A binder for this site has to satisfy two chemistries at once. The surface offers greasy side chains from strands and loops, which reward apolar packing. Threaded among them are acidic, basic and histidine side chains, along with exposed backbone, which reward well-matched polar partners. A side chain suited to one patch may be poorly suited to its neighbour a few residues away.

The target is the GreA/GreB C-terminal domain-containing protein from Maribacter, a relative of the factors that help stalled RNA polymerase resume transcription. The binder is an 85-residue minibinder. Every structure and every verdict below is a prediction model's view of the interface, computed and not measured at the bench.

Target sequence: MKYGSLVLEESEFLAIKKHLENNLSIEDYAHKNVLEILAQNMAMAMVLNTADIPFDIVTINSTIKVTGASGVHQTFKIVPPEQNDVKQHKISVISSLGASIIGRAVGDRISFGLPGEIMSLVIEKVNQPNTANKTTTKVQSTTKEKIH

Starting binder sequence: MSEEEEDEVLDVFVVEVEKGGRTYYYEIALFESGSILPINEHSTEEEARKLGVDEDELPEEQRRELRRQLRRRRRGVVFRILPAQ

Modelled complex:
């Protein structure tokens, strides 16, 4: 992990924590391992204010590109569970894939896949929602005010 | 608008996976390129079938490609595409 831990924005951390509490109480063995690992990683996560989140971190509502050795190179958006729609490239943050990616950085490598067919995926690109453009417009008119 | 050329999701399938005497149900996205990507594991067949489509509803070429990719991933594992509800 580029930053040594997951990196999560404060409100995002709380929202994901609530989703985990709601889901870890079920007897769904399929989700349990992935969601438990996410919960463990969140306990040591770097929790930051919105302004401090690095631009290369996967956040909720980020669009991301992953690549893999088997020729996978796919783009999708990480969304809250209720917005899940795989045919529209919207992947729930608490799905097996989404929970493996959230809070990770560009360049991070993830092991993921079917039983007996685990693949290695790399986060190649992240575009964060609306906050991706924090560039202040430079002053275009240079009126002078020079000096002394 | 500038659009990046992205590989689009054609459909979502559910695959039953048997390994070591256990049965698993995986939601898999199929893309226009023929690539597949596992999305989510489900604990029951009933839950999984809500998400999938019948393989027979795919054009024959896409069905062959899907089966070819699943076959390449057999290493003591049995894969079967589940019919949708």
């Amino acid at each position: 992990m580029k930053y040594g831990s997951l990196v999560l924005e404060e409100s995002e951390f709380l929202a994901i924590k609530k989703h985990l509490e709601n889901n870890l109480s079920i007897e769904d063995y399929a989700h349990k391992n992935v969601l438990e690992i996410l919960a463990q990683n969140m306990a040591m996560a770097m929790v930051l204010n919105t302004a401090d989140i690095p631009f290369d971190i996967v956040t909720i509502n980020s669009t991301i590109k992953v690549t893999g050795a088997s020729g996978v190179h796919q783009t999708f958006k990480i969304v809250p569970p209720e917005q899940n729609d795989v045919k529209q490239h919207k992947i729930s943050v608490i799905s097996s894939l989404g929970a493996s990616i959230i809070g990770r950085a560009v360049g991070d490598r993830i092991s993921f896949g079917l039983p007996g067919e685990i693949m290695s995926l790399v986060i190649e690109k992240v575009n964060q929602p609306n906050t991706a453009n924090k560039t202040t417009t430079k002053v275009q008119s240079t009126t002078k005010e020079k000096i002394h | 608008m500038s659009e990046e050329e992205e590989d689009e999701v054609l459909d979502v399938f559910v695959v039953e996976v048997e390994k070591g005497g256990r049965t698993y149900y995986y939601e898999i996205a199929l893309f226009e390129s023929g690539s597949i990507l596992p999305i989510n594991e489900h604990s029951t067949e009933e839950e999984a079938r809500k998400l999938g489509v019948d393989e027979d509803e795919l054009p024959e070429e896409q069905r062959r490609e899907l089966r070819r990719q699943l076959r390449r991933r057999r290493r003591g594992v049995v894969f079967r595409i589940l019919p949708a509800q």

On the target, Val86, Ile91, Leu97, Phe112, Leu114 and Pro115 supply much of the apolar surface. Glu27, Asp28 and Glu117 are acidic, Lys87 is basic, and His31 and His89 can take part in hydrogen bonds. The binder's third strand, roughly Ser35 to His42, runs through the middle of the modelled interface, where the backbones of binder Ile39 and target Leu97 are hydrogen-bonded. Its first strand lies near target Val86 and Lys87, and its helix lies near target Glu117. Each candidate below changes the current lead, which at first is the starting design.

## Candidate 1: N40L and R72H

Binding of the binder after N40L and R72H is predicted to be worse than that of the current lead, which stays in place. Asn40, on the third strand, hydrogen-bonds to target His31 and Ser96, including the Ser96 backbone, and packs against Ser95. Leu40 keeps only packing, on His31 and Ser95. On the helix, Arg72 and its replacement His72 both graze target Glu117, while neighbouring Arg73 loses its packing there. A plausible reason is that leucine cannot replace the side-chain hydrogen bonds of asparagine, although the two replacements are not separated.

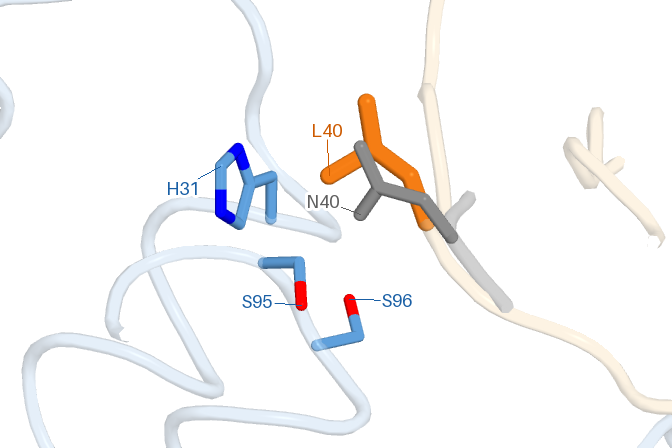
Close-up of N40L, with the old side chain in gray, the new one in orange and target residues His31, Ser95 and Ser96 in blue. Only one of the repeated predictions is pictured each time, with dashes for its possible hydrogen bonds; the text follows the consensus of the predictions, so the two can differ.

## Candidate 2: E27L and I39T

With E27L and I39T, the binder is expected to bind far less tightly, so the current lead is retained. Glu27, on the second strand, makes only slight contact with target Val86. Ile39 is more deeply engaged: it packs against Val86 and Ile91, and its backbone pairs with that of Leu97. The model offers no reliable placement for the altered binder, so there are no new contacts to read. Threonine is smaller and more polar than isoleucine, which may suit this greasy spot poorly, but E27L could also contribute.

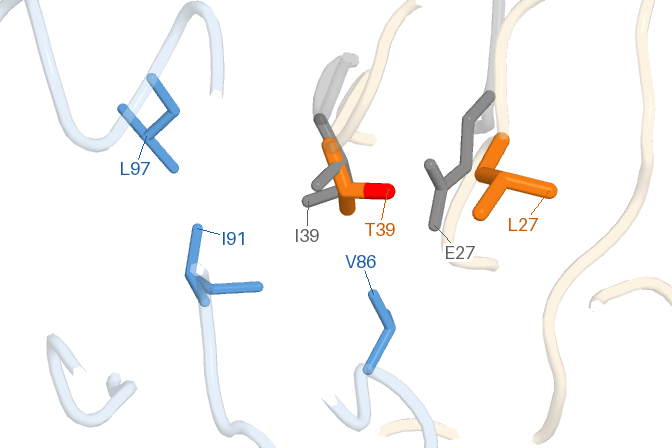
Close-up of I39T and E27L, with target residues Val86, Ile91 and Leu97.

## Candidate 3: L10N and V12Y

For L10N and V12Y, the predicted binding call is strongly weakened relative to the current lead, which does not change. Both positions lie on the binder's first strand. Leu10 lightly touches target Lys87, and Val12 packs against target Val86. Again the replacements leave no trustworthy modelled pose, so the fate of these contacts is unknown. One possibility is that the much larger tyrosine does not fit where valine sat, with asparagine also removing apolar character next door. The pair cannot be untangled.

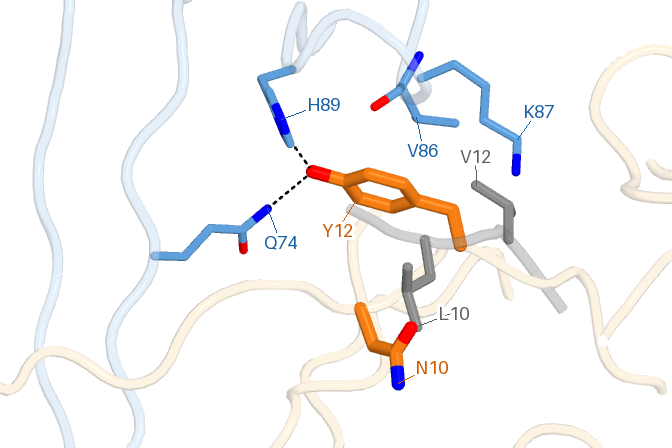
Close-up of V12Y and L10N, with target residues Gln74, Val86, Lys87 and His89.

## Candidate 4: E8I and I39E

Binding of the binder after E8I and I39E is predicted to be far worse than that of the current lead, which is kept. Glu8, in the loop before the first strand, hydrogen-bonds to target His89, an interaction that an isoleucine side chain cannot make. Ile39 is the residue that packs on target Val86 and Ile91. The complex is not placed with confidence after the change. A likely contributor is the negative charge that glutamate brings to an apolar patch, though the loss of Glu8 may matter too.

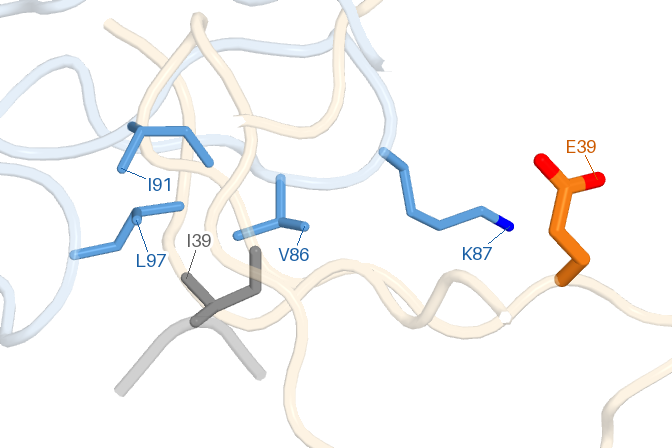
Close-up of I39E, the variant laid onto the earlier design's pose, with target residues Val86, Lys87, Ile91 and Leu97.

## Candidate 5: F31Q and V77F

With F31Q and V77F, the binder is expected to bind less tightly, and the current lead stands. Phe31, on the second strand, packs against target Gln74 and His89. Gln31 gains a hydrogen bond to Gln74 but no longer reaches His89. In the loop after the helix, Val77 only brushes target Pro115 and Gly116, whereas Phe77 packs on both. Meanwhile Glu8 and the backbone of Val9 lose their hydrogen bonds to His89. The decline may reflect the loss of an aromatic surface beside His89, which the added packing at position 77 does not offset.

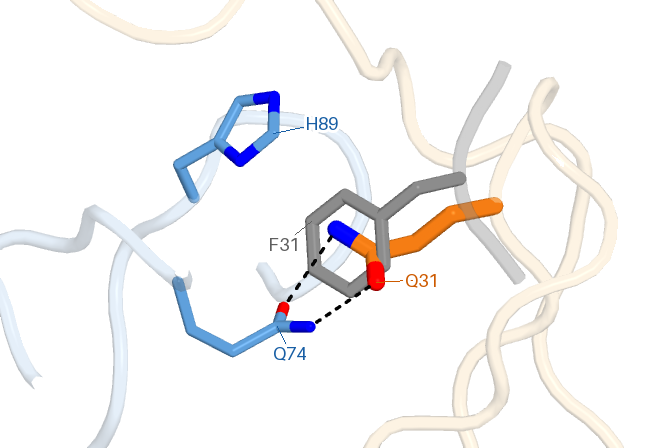
Close-up of F31Q, with target residues Gln74 and His89.

## Candidate 6: R73H and F79R

For R73H and F79R, the predicted binding call is unchanged relative to the current lead, so neither replacement is carried forward. Arg73, on the helix, packs against target Glu117, and His73 does the same. Phe79, on the fourth strand, packs on target Leu114, but Arg79 finds no lasting partner. Nearby Arg75 now packs on Glu117 and hydrogen-bonds to it through its backbone. These new contacts with Glu117 may compensate for the lost apolar one.

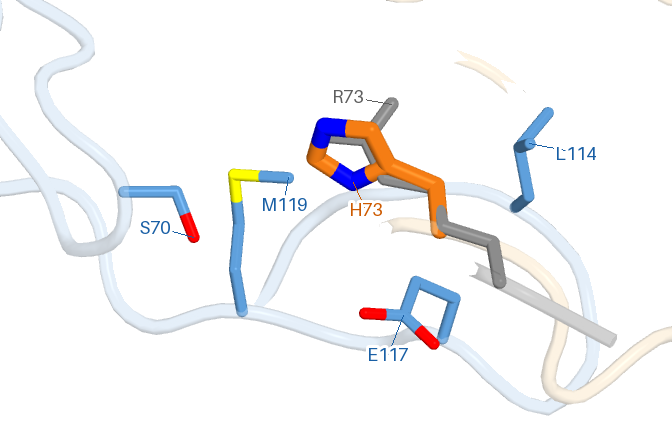
Close-up of R73H, with target residues Ser70, Leu114, Glu117 and Met119.

## Candidate 7: I28V and E41I

Binding of the binder after I28V and E41I is predicted to be far better than that of the current lead, and this design becomes the new lead. Glu41, on the third strand, packs against target Ala30 and hydrogen-bonds to Ser96 through its backbone. Ile41 keeps both contacts, adds packing on Phe112 and forms a backbone pair with His31. On the second strand, Ile28 packs on target Leu114, while the shorter Val28 has no steady contact. Tyr26 also gains packing on Phe112 and a side-chain hydrogen bond to the backbone of Gly113. An apolar side chain probably suits Ala30 and Phe112 better than a charged one, but no candidate tests E41I alone.

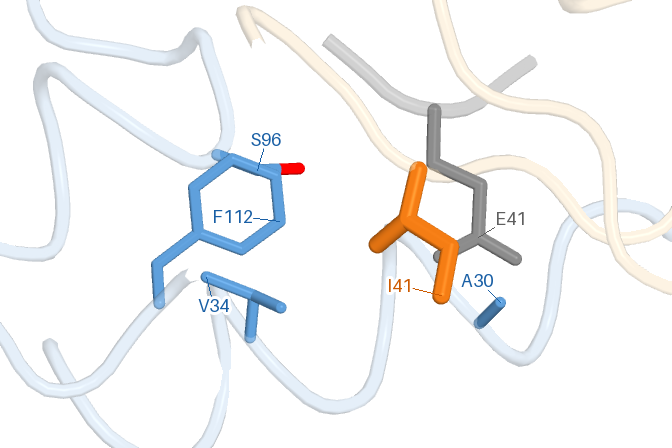
Close-up of E41I, with target residues Ala30, Val34, Ser96 and Phe112.

## Candidate 8: T44K and R74S

With T44K and R74S, the binder is expected to bind just as tightly, and the current lead remains. Thr44, in the loop after the third strand, barely meets target Glu27. Lys44 packs against it and forms a salt bridge. On the helix, Arg74 lightly touches target Pro115 and Glu117, and the smaller Ser74 touches neither steadily. The opposite charges at Glu27 are well matched, yet the prediction does not improve. The contacts do not show whether the change at position 74 cancels a benefit.

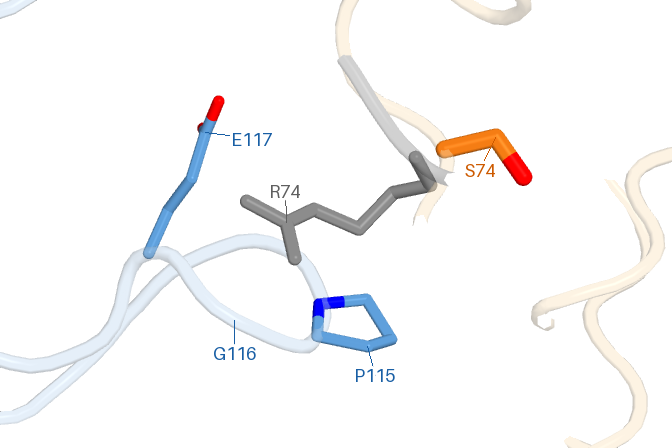
Close-up of R74S, with target residues Pro115, Gly116 and Glu117.

## Candidate 9: Y24D and L37F

For Y24D and L37F, the predicted binding call is weakened relative to the current lead, which is retained. Tyr24, on the second strand, packs against target Ala30, while Asp24 merely skims Ala30 and Tyr29. On the third strand, Leu37 packs on target Gln74, Phe76 and Leu97. Phe37 keeps all three and extends to Val72, Met119 and Leu121. Elsewhere, Tyr26 and Ile41 lose their packing on Phe112. A small, charged aspartate may be a poor substitute for an aromatic ring at Ala30, and the wider reach of Phe37 does not make up the difference.

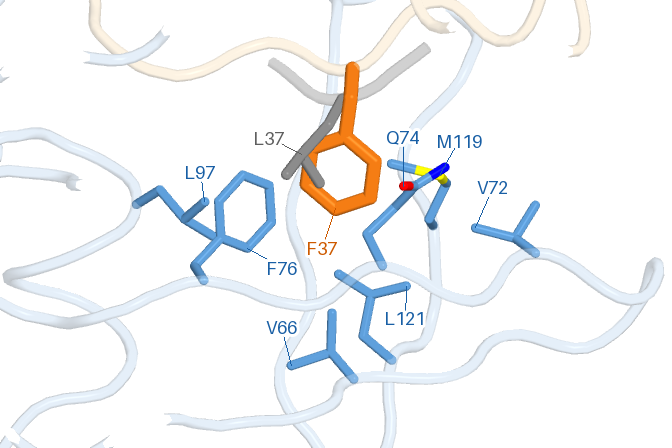
Close-up of L37F, with target residues Val66, Val72, Gln74, Phe76, Leu97, Met119 and Leu121.

## Candidate 10: R74L and V77L

Binding of the binder after R74L and V77L is predicted to be better than that of the current lead, and this design takes its place. Arg74 only grazes target Pro115 and Glu117, whereas Leu74 packs firmly on Leu114 and Pro115. Val77 already packs on Pro115, and Leu77 continues to do so. Neighbouring Arg73 adds packing on Ser70 and Leu114, though Tyr26 loses its contacts with Phe112 and Gly113. The gain plausibly comes from placing more apolar surface against Leu114 and Pro115, with the two leucines' shares unresolved.

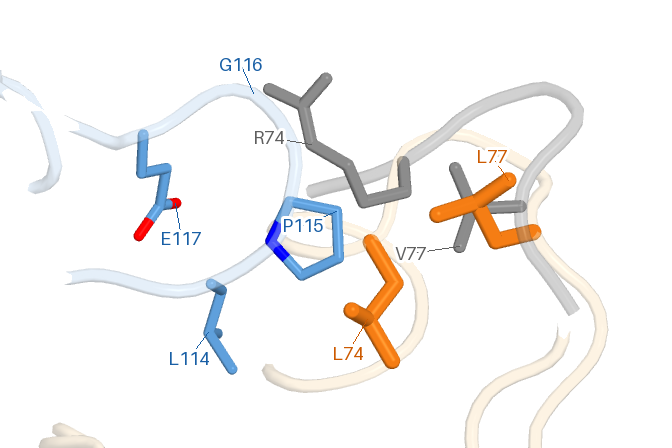
Close-up of R74L and V77L, with target residues Leu114, Pro115, Gly116 and Glu117.

## Candidate 11: Y24F and H42F

With Y24F and H42F, the binder is expected to bind far less tightly, so the current lead stays. Tyr24 packs on target Ala30, while Phe24 packs on Tyr29 instead. His42, at the end of the third strand, hydrogen-bonds to target Asp28 and packs against it. Phe42 gives up the hydrogen bond but packs on both Asp28 and His31. Ile41 also loses Phe112, and Val9 loses Val86. Y24F removes only a hydroxyl, for which no hydrogen bond to the target is seen, so these contacts do not readily explain so large a drop.

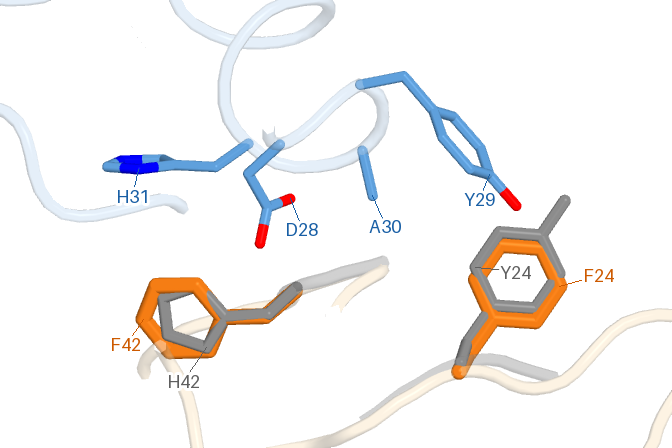
Close-up of H42F and Y24F, with target residues Asp28, Tyr29, Ala30 and His31.

## Candidate 12: H42F and R75K

For H42F and R75K, the predicted binding call is unchanged relative to the current lead, which is kept. Phe42 again exchanges the hydrogen bond to target Asp28 for packing on Asp28 and His31. Position 75, in the loop after the helix, has no steady target contact as either arginine or lysine. Thr44 now hydrogen-bonds to Asp28 through both side chain and backbone, which may compensate for the lost histidine bond. Since H42F is tolerated here, suspicion for the previous candidate's decline shifts towards Y24F, or towards the two aromatic replacements in combination.

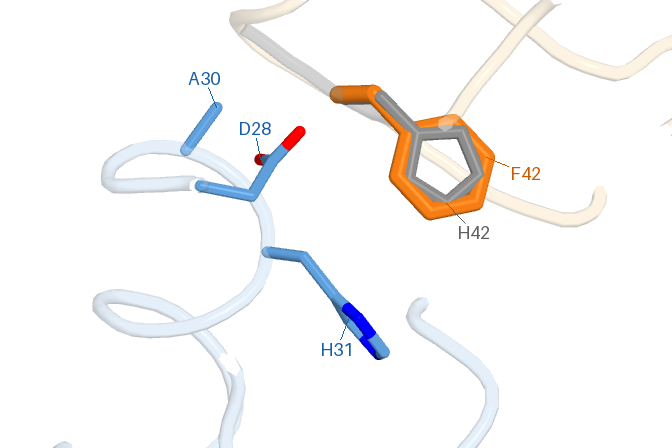
Close-up of H42F, with target residues Asp28, Ala30 and His31.

## Candidate 13: S35Y and R73Y

Binding of the binder after S35Y and R73Y is predicted to be worse than that of the current lead, which stands. Ser35, at the start of the third strand, lightly touches target Gly71 and Gln74, and Tyr35 packs on Val72 and Gln74. In the current lead, Arg73 packs on Ser70, Leu114 and Glu117 and forms a salt bridge with Glu117. Tyr73 packs only on Met119. Leu37 also loses its packing on Gln74. The likeliest weakness is at position 73, where an uncharged tyrosine cannot replace the salt bridge, but S35Y is not excluded.

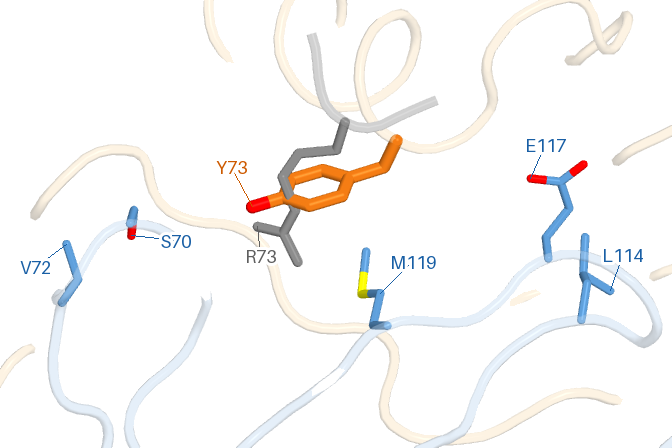
Close-up of R73Y, with target residues Ser70, Val72, Leu114, Glu117 and Met119.

## Candidate 14: H42F and R67E

With H42F and R67E, the binder is expected to bind just as tightly, and the current lead is unchanged. Phe42 once more packs on target Asp28 and His31 without the hydrogen bond to Asp28. Position 67, on the helix, has no steady target contact before or after its charge is reversed. That distance probably explains why R67E matters little, while packing on His31 may balance the polar contact lost at position 42.

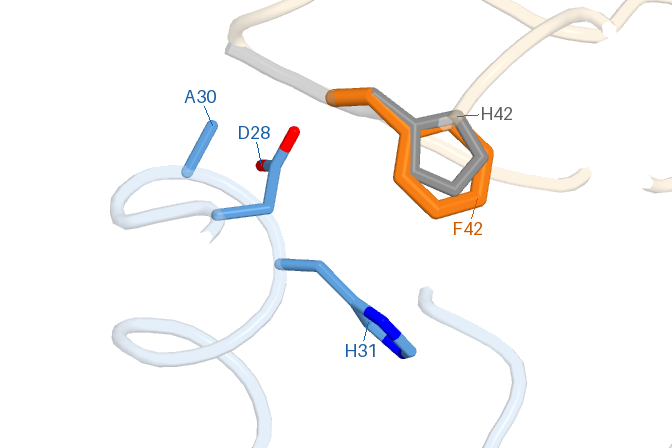
Close-up of H42F, with target residues Asp28, Ala30 and His31.

## Candidate 15: V14L and A84P

For V14L and A84P, the predicted binding call is unchanged relative to the current lead, which remains. Position 14 is on the first strand and position 84 near the chain's end, and neither meets the target before or after replacement. Small shifts appear elsewhere: His42 gains packing on target His31, and Val9 loses Val86. The even result fits two replacements made away from the interface.

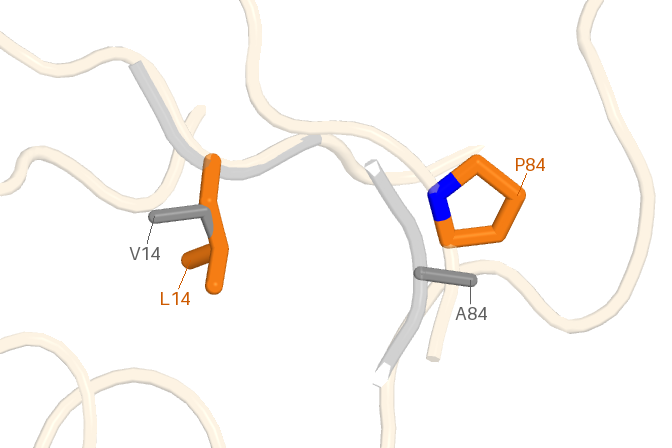
Close-up of V14L and A84P, where no target residue is close enough to be drawn.

## Candidate 16: V17L and R73D

Binding of the binder after V17L and R73D is predicted to be far worse than that of the current lead, which is therefore kept. Val17, on the first strand, barely reaches target Pro115, while Leu17 packs on Leu114. Arg73 has its salt bridge with Glu117 and its packing on Ser70 and Leu114, but Asp73 only brushes Met119. The reversed charge probably costs the salt bridge and places like charges in the same neighbourhood, a loss that Leu17's added packing does not repair.

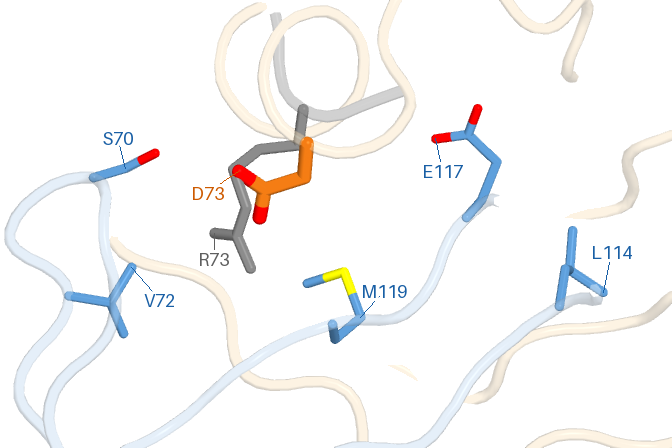
Close-up of R73D, with target residues Ser70, Val72, Leu114, Glu117 and Met119.

## The final design

The best design overall is the one reached at candidate 10. It carries I28V, E41I, R74L and V77L, and its binding is predicted to be far better than that of the starting design.

Final binder sequence: MSEEEEDEVLDVFVVEVEKGGRTYYYEVALFESGSILPINIHSTEEEARKLGVDEDELPEEQRRELRRQLRRRLRGLVFRILPAQ

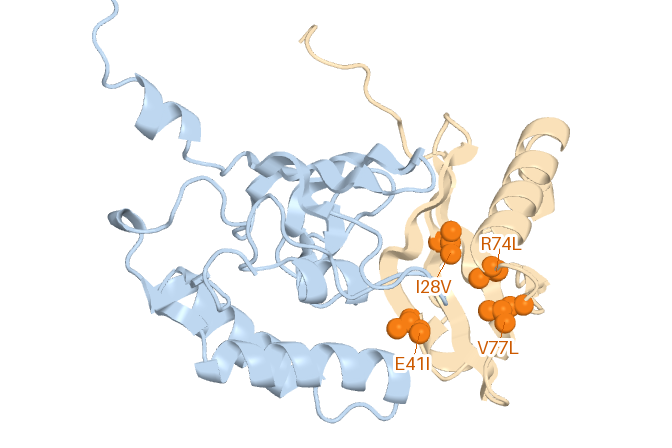
The whole final complex, with the target in pale blue, the binder in pale orange and the side chains that differ from the start as orange spheres.

## What this target wants from a binder

The predictions favor a third strand that alternates its chemistry. Position 39 appears to need an apolar side chain against target Val86 and Ile91, since both polar replacements coincide with a collapse of the modelled complex, though each came with a partner. Position 40 favors asparagine, which can hydrogen-bond to Ser96. Position 41 favors isoleucine over glutamate beside Ala30 and Phe112. Phenylalanine at position 37 gains contacts, but its own value remains untested.

Around Leu114 and Pro115, leucines at positions 74 and 77 are favored as a pair. Position 73 should keep arginine for Glu117: histidine was tolerated in the starting design, but tyrosine and aspartate accompany weaker predictions in the later lead. On the second strand, tyrosine at 24 and phenylalanine at 31 look worth keeping, with some doubt because their replacements were never tested alone. Position 42 accepts histidine or phenylalanine.

On the first strand, the predictions advise caution with L10N and V12Y together. Above all, they advise against placing polar or charged groups in the Val86 and Ile91 patch, or an acidic side chain facing Glu117. Replacements far from the target, such as those at positions 14, 67 and 84, offer little predicted gain.